# Minibinder substitutions against a Streptomyces SixA phosphatase

The starting design was an 82-residue minibinder that laid its second and third helices against a SixA phosphatase family protein from an unclassified Streptomyces.

Target sequence: MSMTSRRLVLVRHAKAEQDGTVDHVRPLTGPGGTEAAAAGRWLAGSGIAIDLALVSTALRTRDTWELMARELPGLPTTVYEERLYEASLSTTLALVNEAPDDLRTLLLVGHNPSIHALADALTGEADGDARLRMNQAGFPTGAITVLTSEDAWTSLEYGTATLRSYWTPHS

Starting binder: SKEEIIEAFAEIMKDFLEDAEKYIKEAAAAKDPKKVKRKLRLYKTLFDQAVFYYDKYIPDPDDPELADEFVQAIKDLIKALA

A model of the two together, with the target as the first chain:
Amino acid sequence: MSMTSRRLVLVRHAKAEQDGTVDHVRPLTGPGGTEAAAAGRWLAGSGIAIDLALVSTALRTRDTWELMARELPGLPTTVYEERLYEASLSTTLALVNEAPDDLRTLLLVGHNPSIHALADALTGEADGDARLRMNQAGFPTGAITVLTSEDAWTSLEYGTATLRSYWTPHS
Amino acid sequence: SKEEIIEAFAEIMKDFLEDAEKYIKEAAAAKDPKKVKRKLRLYKTLFDQAVFYYDKYIPDPDDPELADEFVQAIKDLIKALA
């Protein structure tokens, strides 16, 4: 990987229960656990090494990351970030812009619509059919995008990244 | 109600298009074409998001997650115009 290239991995939490529980602590469903594990296996198979995982404080995002991370060869440094919970697009980008400049690969586990919006807004160019697939399916639970940019984290901006991969546990 | 949400959405999108035209004209007068393009990408994304989540919400208006996602997409659009 180039010393100047940055990689952003965006993950939407896996499927969560929707019933009468306080939103912040809605747990994953059984199928949600399966989605999260599959996401972890995909990430492990990609060969991407995560320098920092920035994960929303909601139970569903924390549990998604914990299940994903069990599939990785080592546990990445993980920060649980309250500002990712119910973040707007602009707040989510601001959090990415705060990433330490020496990080090569930053992973976020967040929520729709902001995680979907950030993936879309950052994408200038896309490899293969990744943009078409995201346009058609959106950002379903457990989905992952991998974006790259030559910009420093503080300079990452709308339209300046390349969408390298779009993956979902839902075929 | 579904009808009330659709009417509110239509009004918000009308206001957005009117304000976006103003901002696009102002950005087009700017000296920096890259800044103009980035602003246009932001507006395109937020508009597309609003449409995408509208299309998912309308067939299933009782799904609280879809409703919350649609409302948040609208809030992001309003925030971008402020």

Binder helix 2 ran from the target loop at E157–G159 across the target helix bearing H116, A117 and D120. Binder helix 3 reached from target R12 past P113 to S88 and S90. All structures and outcomes here were computed, and none was confirmed by experiment. Each mutant was made from the incumbent, the best design up to that point.

## The helix 3 glutamates and the middle of helix 2

E65V/E69R replaced two helix 3 glutamates that formed salt bridges with target R12; binder E69 also lay against target N112 and P113. As a result of the pair, predicted affinity fell sharply. The mutant could not be placed reliably on the target. Removing both acids and facing an arginine with another arginine probably spoiled the charge match.

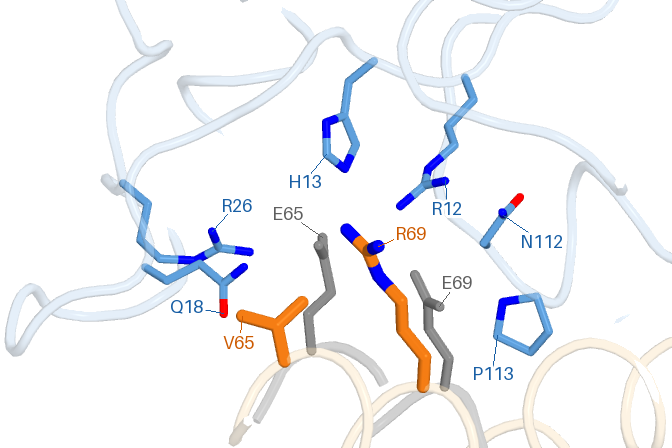
E65V/E69R laid onto the earlier design's pose near target R12, R26, N112 and P113, with old side chains gray, new ones orange and target residues blue. Each close-up shows one of several predicted models, with close polar atoms joined by dashes; the text counts only contacts that most of the models share.

T45H changed a helix 2 threonine that nestled against target A117, D120 and A121 and hydrogen-bonded to that aspartate. This mutant was predicted to be far looser than the incumbent. No dependable bound structure emerged, but the rigid, polar imidazole ring may have fitted poorly so close to the target helix.

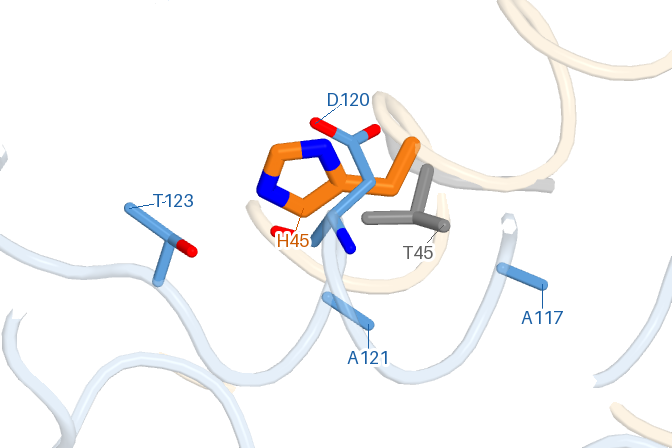
T45H beside target A117, D120, A121 and T123.

Binding was evaluated for E69K/K79V, which altered a partner of target R12 and a lysine hydrogen-bonded to target S88 and S90. The pair hurt predicted binding badly and left the binder's position uncertain. Repulsion between the new lysine and target R12 was plausible, though the loss of binder K79 could also have contributed.

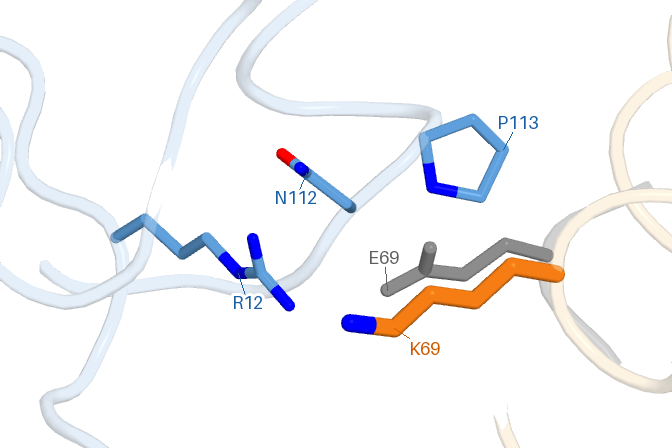
E69K laid onto the earlier design's pose, with target R12, N112 and P113.

D76N, at a helix 3 position resting on target S88, had a neutral influence on modelled binding, and the incumbent stayed. The asparagine only grazed target S88, P113 and S114, while binder R38 gained a salt bridge to target E157 and contact with target Y158. The charge at position 76 appeared dispensable.

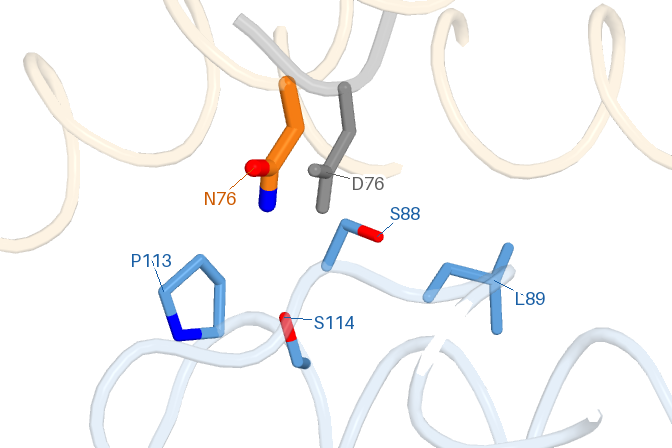
D76N with target S88, L89, P113 and S114.

## The helix 2 face and the patch around target R12

Y43I/F52E changed two helix 2 aromatics: the tyrosine had no lasting target contact, while the phenylalanine covered target H116, A137 and G138. The predicted consequence was much worse binding, with no trustworthy complex. Putting a carboxylate where a nonpolar ring had packed was the likelier cause, although an effect of Y43I on the fold could not be excluded.

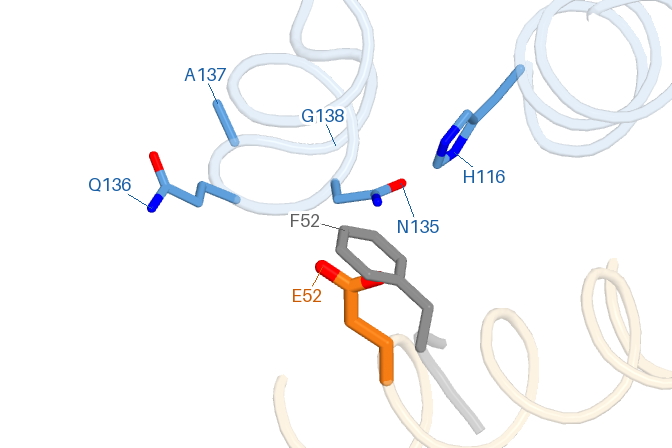
F52E near target H116, A137 and G138.

E69D shortened the acid that paired with target R12 and leaned on target N112 and P113. Predicted affinity held, and the substitution was not adopted. The aspartate only brushed those residues, binder T45 lost its hydrogen bond to target D120, and binder D76 came off target S88. New salt bridges, from binder R38 to target E157 and binder E65 to target K15, may have compensated.

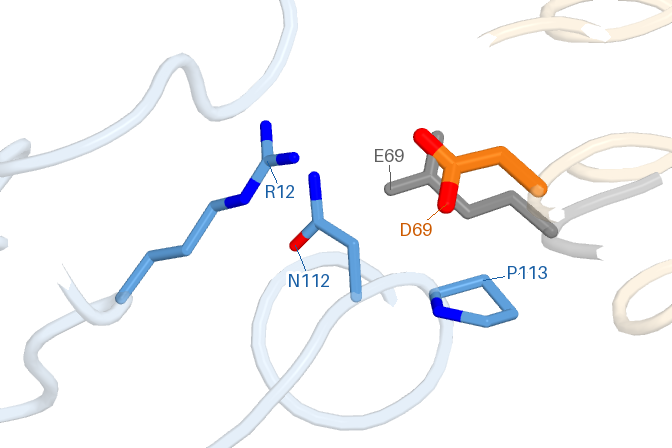
E69D facing target R12, N112 and P113.

L42V/A73Y shrank a helix 2 leucine lying on target Y158 and enlarged a helix 3 alanine that just reached target P113. The computed outcome was a looser binder than the incumbent, without a settled placement. The valine may have weakened its helix, or the tyrosine may have crowded the proline; the pair did not distinguish these.

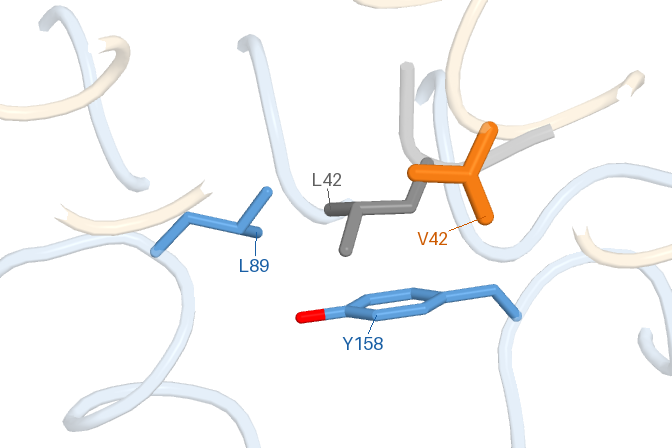
L42V with target L89 and Y158.

Binding was next evaluated for E65Y, which replaced a glutamate salt-bridged to target R12. It greatly hurt predicted binding, and no reliable arrangement was found. As a lone substitution, it implicated position 65 directly, probably through the lost charge, although the ring's bulk may also have mattered.

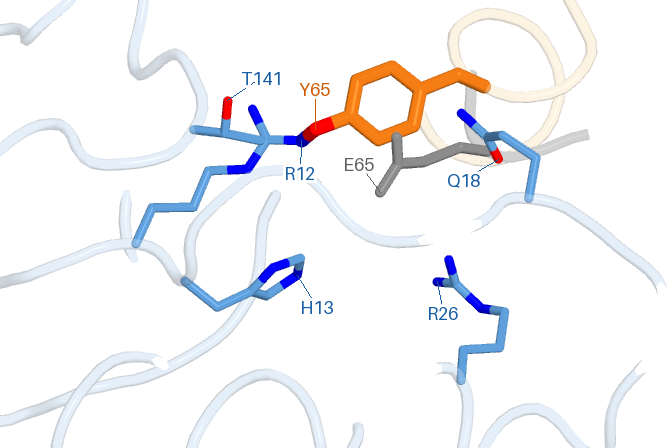
E65Y among target R12, H13, Q18 and R26.

E69Y put the same ring in place of the glutamate that met target R12, N112 and P113. It strongly disfavored modelled binding and gave no credible complex. Since aspartate had been tolerated here, negative charge seemed to matter more than the exact reach of the side chain.

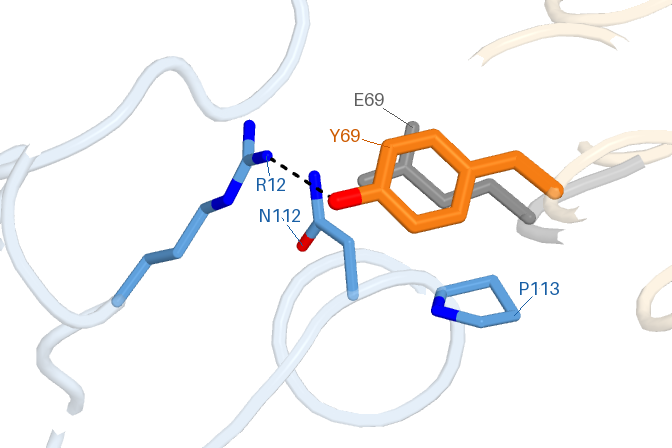
E69Y beside target R12, N112 and P113.

L46M/E65P changed a helix 2 leucine touching target L89 together with a glutamate paired with target R12. Predicted binding worsened greatly, and the docking was unresolved. Proline removed the acid and may have distorted helix 3, while the methionine's own effect remained unknown.

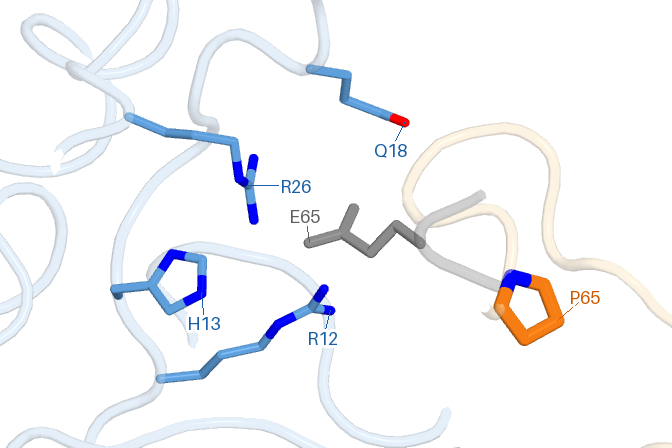
E65P laid onto the earlier design's pose, near target R12, H13, Q18 and R26.

L42P/E65K replaced the leucine on target Y158 and reversed a charge facing target R12. As a result, computed affinity dropped steeply, with no clear bound geometry. Either substitution could have been responsible: proline tends to break a helix, and lysine would be expected to repel the target arginine.

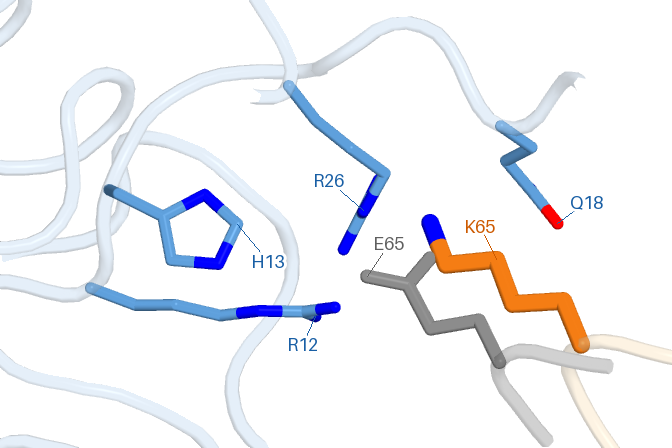
E65K laid onto the earlier design's pose, with target R12, H13, Q18 and R26.

## Along the target helix and toward the end of binder helix 2

T45I/Q72M placed nonpolar side chains at the threonine contacting target A117, D120 and A121 and at the glutamine on target P113. The mutant was predicted to be on par with the incumbent and was not kept. Binder I45 touched target A121, M72 reached target E86 and P113, and binder D68 came near the like-charged target D23. Isoleucine is beta-branched like threonine, which may explain why it was accommodated where histidine was not.

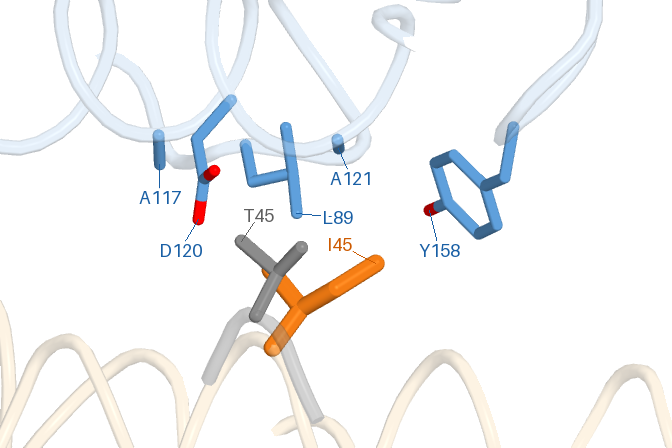
T45I among target L89, A117, D120, A121 and Y158.

Binding was evaluated for Y53H, at a tyrosine that hydrogen-bonded to target N112 and H116 and pressed against target P113 and H116. The substitution hurt predicted binding, and its contacts could not be assigned with confidence. The shorter histidine probably could not reach as far as the tyrosine hydroxyl had.

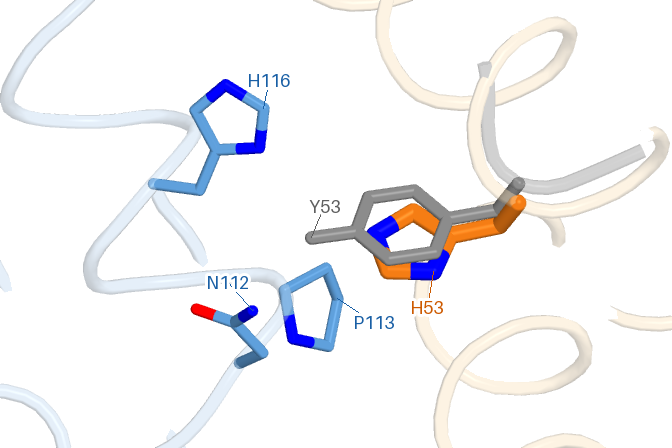
Y53H with target N112, P113 and H116.

I58L, at a helix 2 position with no persistent target contact, strongly favored predicted binding, and this mutant became the incumbent. The leucine made no lasting contact either. Binder A73 settled onto target P113, and binder D68 approached the like-charged target D23. These contacts did not explain so large a gain; a shift in the binder's own helix packing was one possibility.

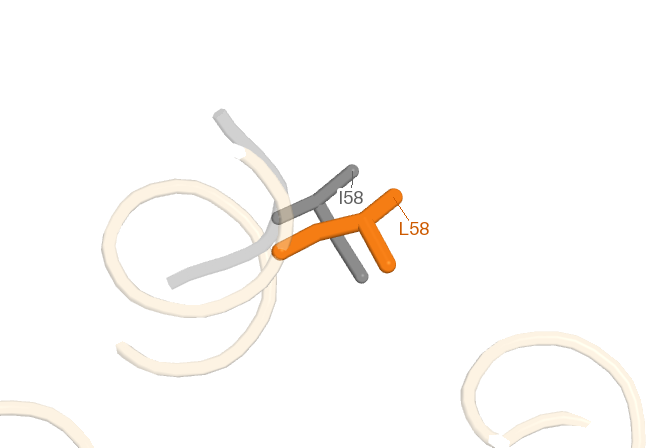
I58L, with no target residue close enough to be drawn.

D48R/Q49H was made on the I58L incumbent. The aspartate had sat near the like-charged target D120, while the glutamine hydrogen-bonded to target H116 and lay against target H116 and A117. Predicted binding improved, and both substitutions were carried forward. Binder R48 formed a salt bridge with target D120 and a hydrogen bond with target N135. Binder H49 lay along target H116, A117 and D120, hydrogen-bonding to the last. Hydrogen bonds from binder T45 to target D120 and from binder D76 to the target L89 backbone were lost. Turning repulsion into attraction was a likely reason for the gain, but neither substitution was tried alone.

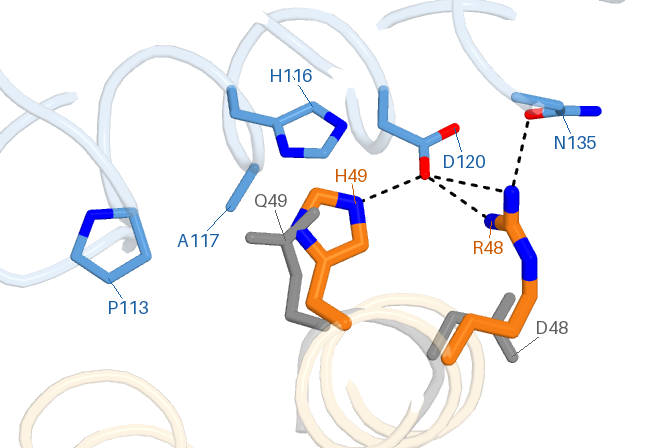
D48R/Q49H with target H116, A117, D120 and N135.

## Helix 1 and the contacts at target P113 and Y158

K2L changed a helix 1 lysine that had no regular contact with the target. As a result, predicted affinity decreased relative to the D48R/Q49H/I58L incumbent. The leucine also stayed off the interface. Binder D76 and K79 gained hydrogen bonds to the target L89 backbone and target S90, respectively, while binder R41 left target Y158. These shifts offered no clear explanation.

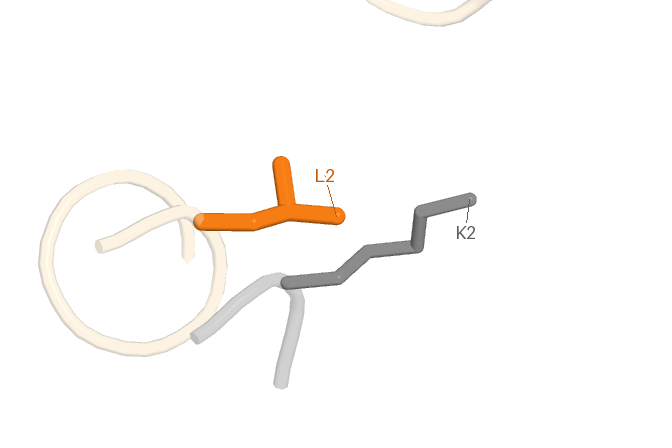
K2L, with the old binder laid onto the new pose and no target residue near enough to draw.

Y53I/A73M replaced the tyrosine bonded to target N112 and H116 and the alanine that now sat with it on target P113. This binder was expected to be far looser than the incumbent and had no well-defined placement. Losing the tyrosine's ring and hydroxyl was a plausible cause, consistent with Y53H, though the methionine may have added crowding.

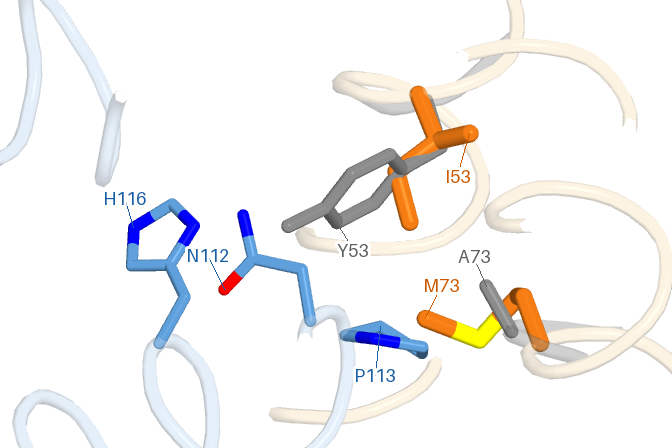
Y53I/A73M around target N112, P113 and H116.

Binding was evaluated for R41E/L42A, where the arginine had rested on target Y158 and G159 and the leucine on target Y158. The pair hurt modelled binding and was dropped. Both new residues still touched target Y158, and binder P64 gained contact with target Q18, but position 41 no longer reached target G159. A smaller nonpolar surface, or an acid near the loop carrying target E157, may have been the cost.

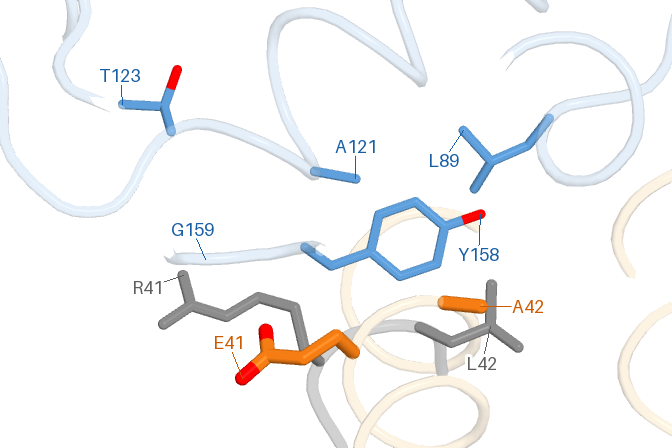
R41E/L42A near target L89, T123, Y158 and G159.

## The interface as a whole

The best design was D48R/Q49H/I58L, predicted to bind far better than the starting design.

Final binder: SKEEIIEAFAEIMKDFLEDAEKYIKEAAAAKDPKKVKRKLRLYKTLFRHAVFYYDKYLPDPDDPELADEFVQAIKDLIKALA

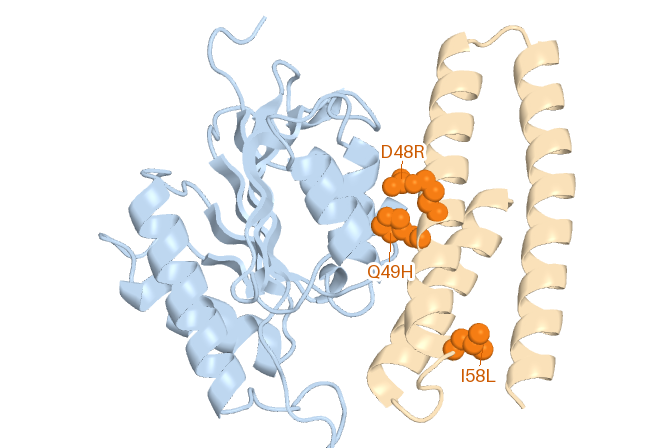
The whole final complex, with the target pale blue, the binder pale orange and the side chains that differ from the start as orange spheres.

The predictions favored acids at binder positions 65 and 69, facing the target's arginines. In the final complex, binder E69 paired with target R12, while binder E65 paired with target R26. Aspartate was tolerated at 69, but every mutant that removed either acid fared far worse. Opposite target D120, the favored combination was a positive side chain and a hydrogen-bond donor, binder R48 and H49.

Along the same target helix, the predictions favored keeping binder Y53 for its ring and hydroxyl, probably the nonpolar ring of F52, and a beta-branched residue at 45. Binder R38, R41 and L42 covered the target's E157–G159 loop, and binder L46 met target L89. Binder positions 72 and 76 accepted methionine and asparagine, respectively.

Changes to avoid were histidine at binder 45 or 53 and, on the evidence of paired substitutions only, an acid at 41 or 52, a smaller residue or proline at 42, and bulk at 73. Away from the interface, the predictions favored leucine at binder 58 and keeping lysine at 2, so positions without a target contact also deserved attention.